Side-chain requirements of a nanobody interface with YheE

The site considered here, on YheE from Bacillaceae, posed a problem of mixed chemistry. A helix and its neighbouring strands and loops placed aliphatic and aromatic side chains close to carboxylates, so a binder had to cover nonpolar surface without stranding charged groups away from water. The binder was a 126-residue nanobody. All structures and outcomes described here were model predictions, and none was measured in an experiment.

Target sequence, possibly a single domain of the protein: MITHFQQKEIDRSIPDGKWSISFFHNKKRCTGYYHKNGDITWVNAPEDHEEDIKAIVHDLMLYHVYEDHDPNH

Starting nanobody: QVQLVESGGGLVQAGGSLRLSCAASGRTSSIRIMGWFRQAQGKEREFVATIASYTKITYYTNSVKGRFTISRDDATNTVYLQMNSLKPEDTAIYYCAADTSYELISVSDESRYDYWGQGTQVTVSS

Residues were numbered sequentially along each chain, without an antibody numbering scheme. In the starting model, CDR1 and CDR2 of the binder lay against the target helix around D59, L62 and Y63, while CDR3 reached towards target W19, Y34 and Y66. A script chose the substitutions. Each mutant was made from, and compared with, the current lead, which was initially the starting nanobody.

The first mutant carried L104E in CDR3. The leucine sat among target W19, Y34, K36, M61, L62 and Y66, and its backbone formed hydrogen bonds with K36 and Y66. Binding with L104E was predicted to worsen, and the substitution was dropped. The mutant could not be placed reliably on the target, but a carboxylate would presumably be costly to bury in so nonpolar a pocket.

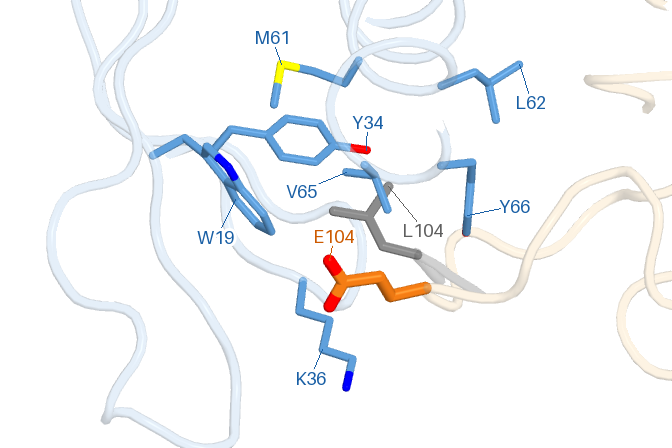
L104E is shown with target W19, Y34, K36, M61, L62 and Y66, the old side chain in gray, the new in orange and the target residues in blue. Only one of the repeated predictions is pictured each time, with dashes for its possible hydrogen bonds; the description keeps to bonds found in a majority of the models.

A52L enlarged a CDR2 alanine that lay against target D59 and Y63 and made a backbone hydrogen bond to Y63. Computed against the current lead, the outcome was positive for binding, and the mutant became the lead. The leucine touched D59 and L62, and the binder settled in a shifted pose. Binder Y54 gained a backbone hydrogen bond to D59, while binder T50 lost its bond to Y63. The longer side chain may have filled space beside the helix, although its effect could not be separated from the shift.

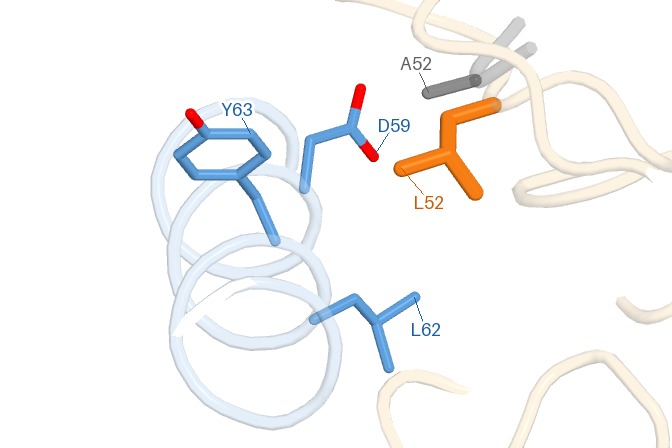
A52L is shown with target D59, L62 and Y63.

I105T altered a CDR3 residue whose backbone was hydrogen-bonded to target Y66. In the model, association with the target seemed to deteriorate, so the isoleucine stayed. The threonine lacked that bond and only grazed L62, and binder E103 lost contact with target N37. A small change in the seating of the loop was a possible cause.

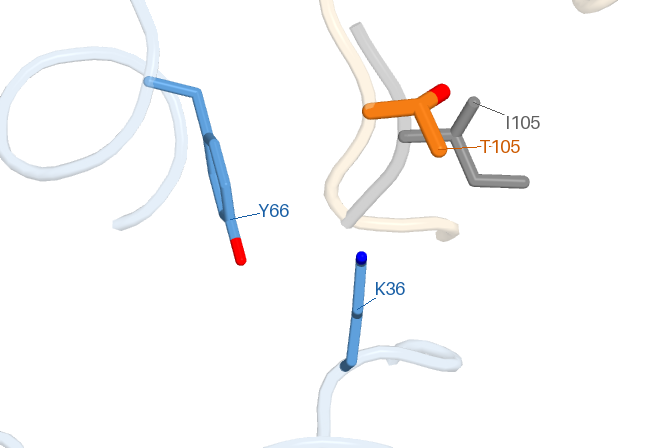
I105T is shown with target K36 and Y66.

In CDR1, I33R replaced an isoleucine resting on target H58 and L62. This mutant was predicted to grip the target less well and was set aside. The arginine retained only L62, and neighbouring binder R32 also lost contact with H58. A long, charged side chain probably suited this spot less than a compact nonpolar one.

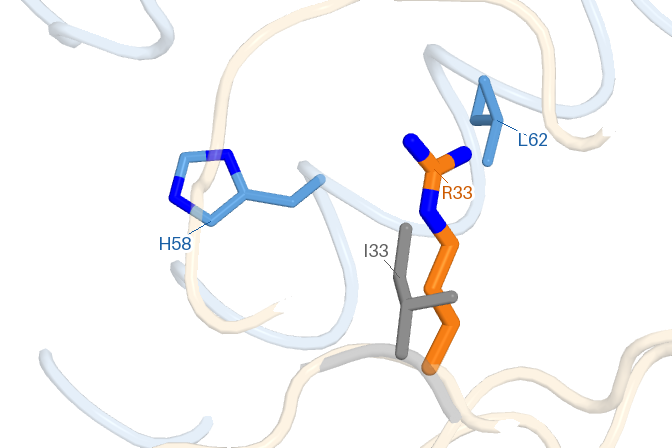
I33R is shown with target H58 and L62.

The next mutant combined S106R and R112K in CDR3. The serine touched target Y66 and bonded to it through the backbone, whereas the arginine made only marginal contact with H58 and L62. Binding with the pair was predicted to improve, and both were carried forward. R106 lay against Y66 without the backbone bond, while K112 formed a hydrogen bond to H58 and met L62. Binder Y102 gained a hydrogen bond to target E51, and binder L52 lost contact with L62. Because the substitutions came together, neither could be credited alone.

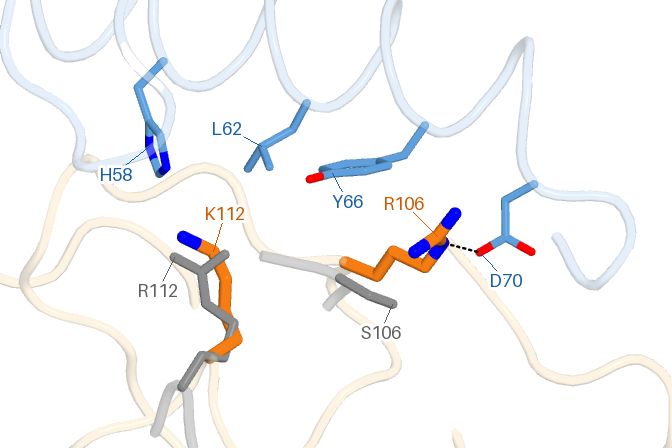
S106R and R112K are shown with target H58, L62, Y66 and D70.

I33Y returned to the CDR1 isoleucine, which now touched target H58. The computed outcome was negative for binding, and the lead was unchanged. The tyrosine reached L62 and formed a hydrogen bond to D59, but the bonds from binder Y102 to E51 and from binder K112 to H58 disappeared. Together with I33R, this suggested that larger side chains here disturbed neighbouring contacts.

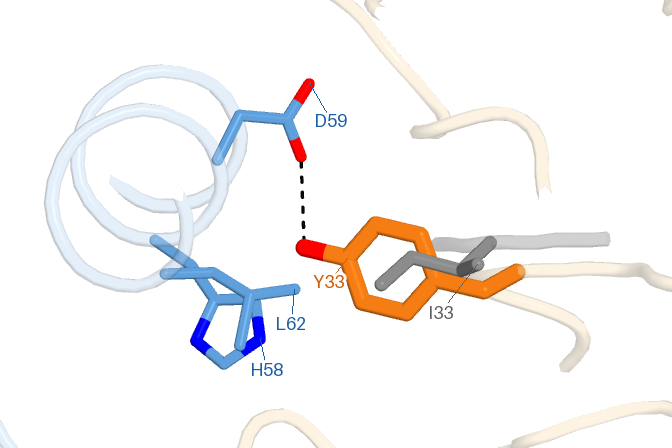
I33Y is shown with target H58, D59 and L62.

L52V shortened the CDR2 leucine, then in contact with target D59. The modelled association seemed to weaken, and leucine was retained. Valine still touched D59, and binder Y59 gained contacts with target Y63. However, binder Y54 lost its backbone bond to D59, and binder Y102 parted from E51 and K54. Since both alanine and valine fared worse than leucine, its reach may have helped to set the binder's position on the helix.

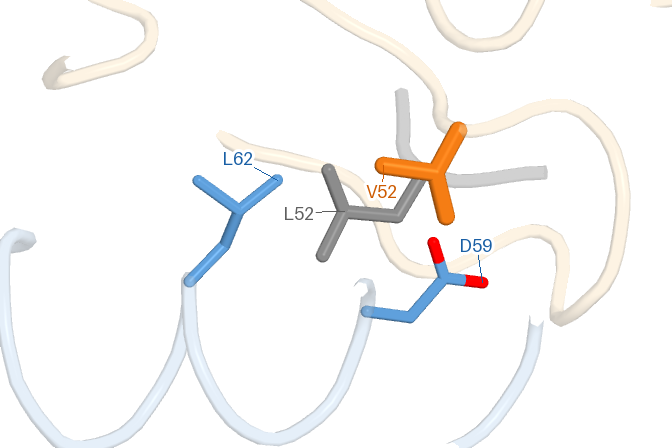
L52V is shown with target D59 and L62.

E103G removed a CDR3 side chain that rested against target N37. The mutant was expected to hold the target less well and was not kept. Glycine only brushed K36, N37, G38 and L62, while adjacent binder Y102 lost its contacts with E51, K54 and A55. The added backbone freedom may have unsettled that tyrosine.

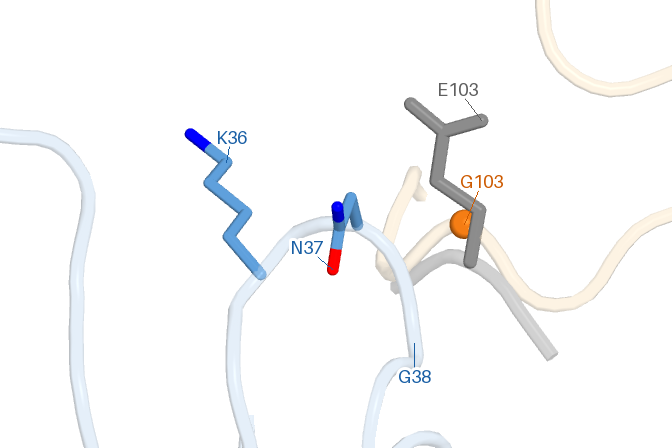
E103G is shown with target K36, N37 and G38.

I105R changed an isoleucine that by then only skimmed target L62 and Y66. Binding with I105R was predicted to hold, which left the lead in place. The arginine was equally peripheral, although binder L104 lost its backbone bond to Y66. The contacts did not explain why arginine was tolerated here when threonine, in an earlier lead, was not.

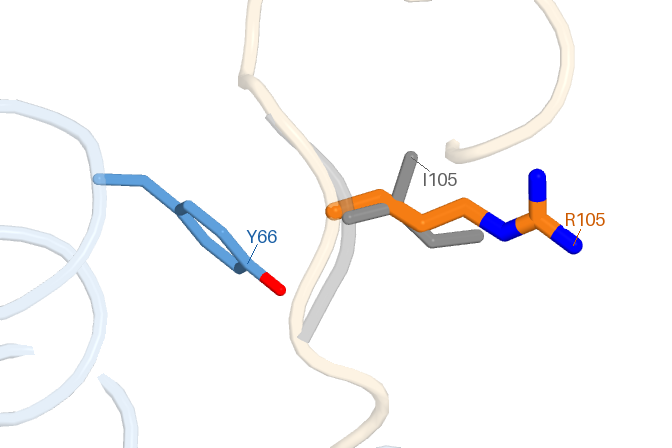
I105R is shown with target Y66.

In CDR2, Y54D replaced a tyrosine that touched target I56 and bonded through its backbone to D59. Against the current lead, the computed outcome was flat, and the substitution was not adopted. The aspartate touched A55 and kept the backbone bond, despite bringing a like charge close to D59. The backbone therefore seemed to matter more here than the ring.

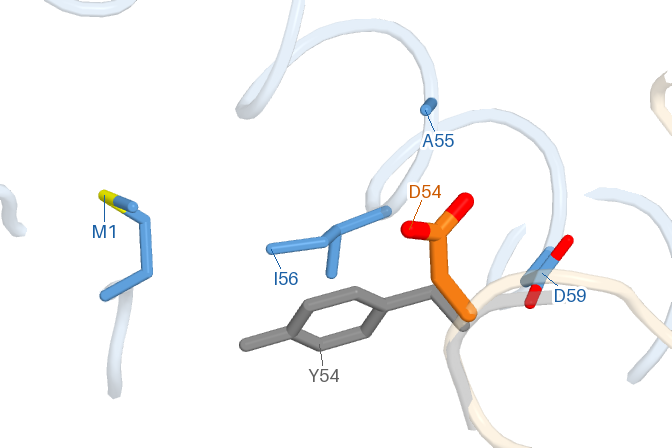
Y54D is shown with target A55, I56 and D59.

Y102N altered a CDR3 tyrosine that lay across target G38, K54, A55 and H58, with a hydrogen bond to E51 and a backbone bond to Y34. The predicted association deteriorated sharply, and the mutant was discarded. Asparagine made backbone bonds to Y34 and H58, but of the surface the ring had covered it retained only H58. Binder K112 also lost H58 and L62. A small amide apparently could not substitute for the breadth of an aromatic ring.

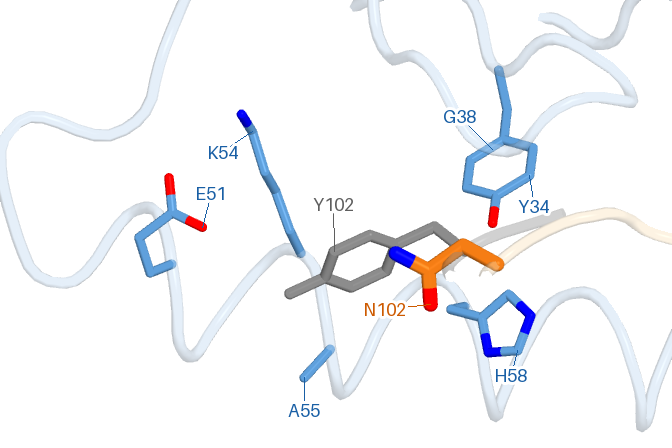
Y102N is shown with target Y34, G38, E51, K54, A55 and H58.

R32F exchanged a CDR1 arginine that was then in only light contact with target A55 and H58. This binder was predicted to grip about as well as the lead, which kept its arginine. The phenylalanine met H58, D59 and L62, and the pose shifted. Binder L104 gained target V65, but binder Y102 lost its links to Y34, G38 and E51. The gains and losses may have cancelled.

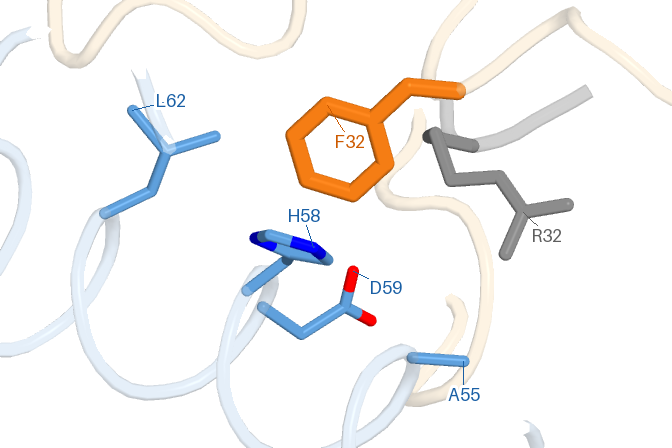
R32F is shown with target A55, H58, D59 and L62.

L104I placed an isomer of leucine in the pocket formed by target W19, Y34, K36, M61 and L62. Predicted binding was essentially unchanged, and leucine remained. Isoleucine preserved most of these contacts and the backbone bond to K36, adding V65 but losing the bond to Y66. The pocket appeared to accept either branching pattern at this size.

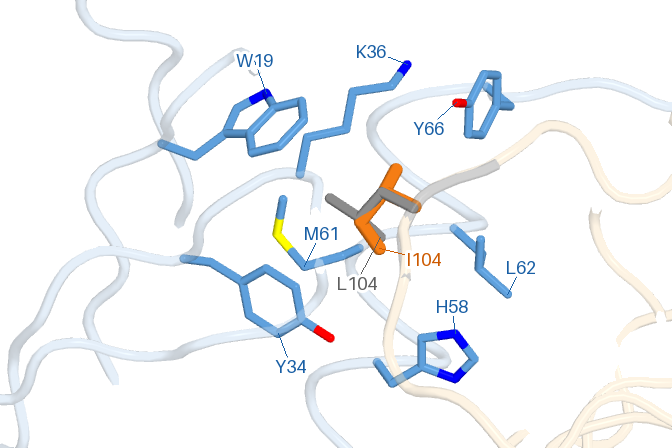
L104I is shown with target W19, Y34, K36, M61, L62 and Y66.

V107P changed a CDR3 valine that scarcely reached target L62. The computed outcome favoured binding, and this mutant became the current lead. Proline rested on both L62 and Y66. Elsewhere, binder L52 regained L62, binder T58 formed a backbone-to-backbone hydrogen bond with target D70, and binder Y59 met H69. The ring probably supplied a compact nonpolar surface while restraining the loop.

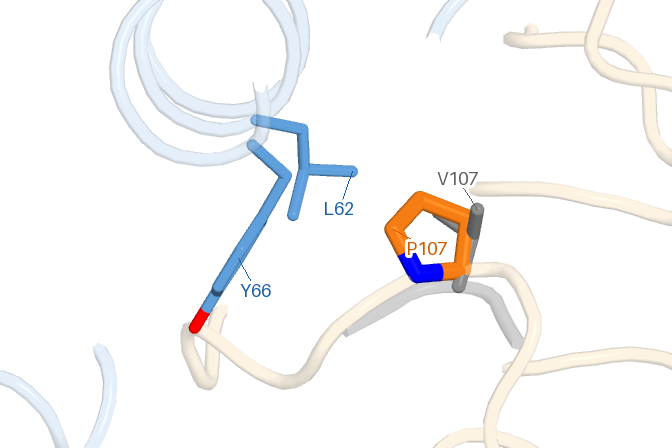
V107P is shown with target L62 and Y66.

L104W introduced an indole where leucine contacted target W19, Y34, M61 and L62 and made backbone bonds to K36 and Y66. In the model, association seemed to deteriorate severely, so the substitution was rejected. No dependable binding arrangement emerged. Given the results with glutamate and isoleucine, the pocket probably limited size as well as polarity.

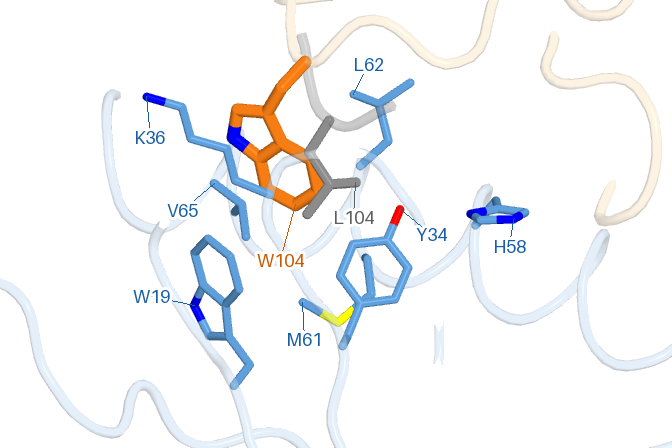
L104W is shown with target W19, Y34, K36, M61 and L62.

R106Y replaced an arginine that lay against target Y66 and, in this lead, formed a salt bridge with D68. The predicted grip was weaker, and arginine was kept. Tyrosine touched Y66 and H69 but could not supply the salt bridge, and binder T58, Y59 and Y60 lost contacts with target H69 and D70. A positive charge seemed to help secure this acidic loop.

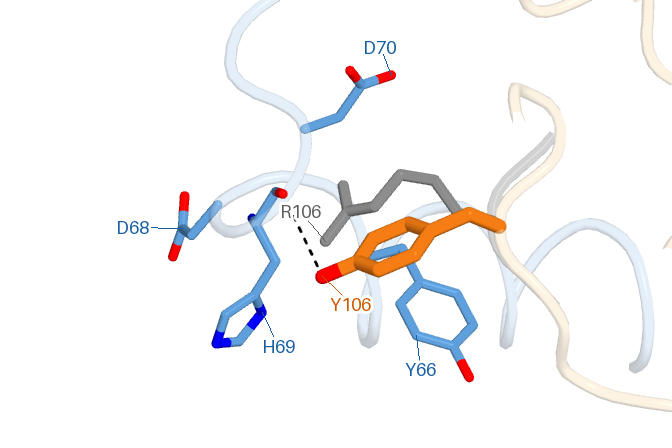
R106Y is shown with target Y66, D68, H69 and D70.

P107K substituted the proline resting on target L62 and Y66. Binding with P107K was predicted to worsen greatly, and the proline stayed. Lysine formed hydrogen bonds to the backbones of both residues but no longer lay against them. Binder L52 lost L62, and binder T58 and Y60 lost D70. The new bonds apparently did not compensate for the ring's nonpolar contact and rigidity.

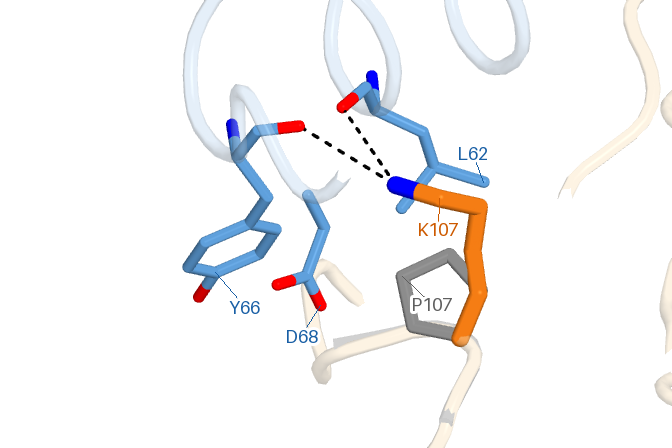
P107K is shown with target L62, Y66 and D68.

T55H changed a CDR2 threonine that touched target D59 and bonded to it through both side chain and backbone. The computed outcome was neutral for binding, and the lead stood. Histidine lay against L60 instead, while binder S53 took over hydrogen bonding to D59 and binder I33 gained L62. This exchange of partners plausibly explained the tolerance.

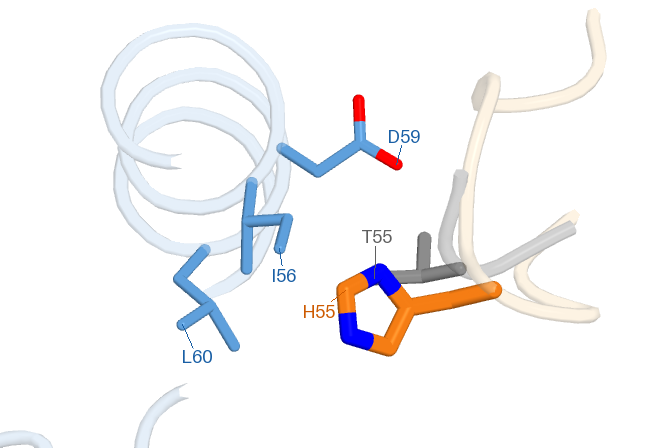
T55H is shown with target I56, D59 and L60.

The best design overall carried A52L, S106R, V107P and R112K. It was predicted to bind far better than the starting nanobody, although its modelled interface was only moderately confident.

Final nanobody: QVQLVESGGGLVQAGGSLRLSCAASGRTSSIRIMGWFRQAQGKEREFVATILSYTKITYYTNSVKGRFTISRDDATNTVYLQMNSLKPEDTAIYYCAADTSYELIRPSDESKYDYWGQGTQVTVSS

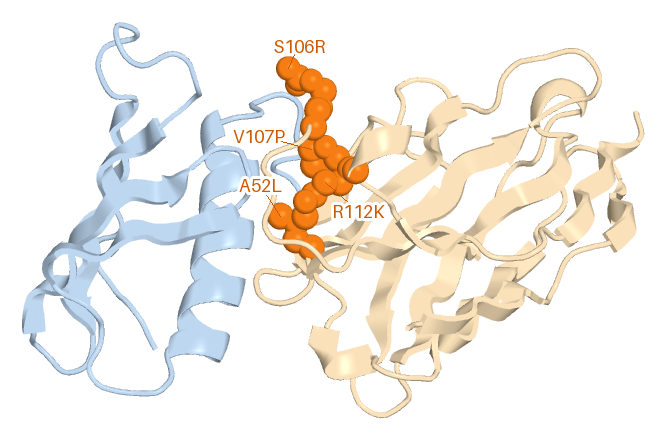
The whole final complex is shown with the target in pale blue, the binder in pale orange and the side chains that differ from the start as orange spheres.

Taken together, the predictions favoured an interface carried mainly by CDR3. Binder position 104 called for leucine or isoleucine in the pocket of target W19, Y34, M61 and L62, with its backbone bonded to K36. Position 102 favoured tyrosine across target G38, K54, A55 and H58, and position 107 favoured proline against L62 and Y66. Arginine suited position 106 near target D68, and lysine at 112 reached H58, although its separate contribution was untested. In CDR2, the models preferred leucine at 52 and consistently retained hydrogen bonding to target D59, while tolerating the changes tried at 54 and 55. The predictions argued against a carboxylate or a bulky ring at 104, a small amide at 102, glycine at 103, threonine at 105, loss of the charge at 106, lysine at 107, shorter side chains at 52 and larger ones at 33.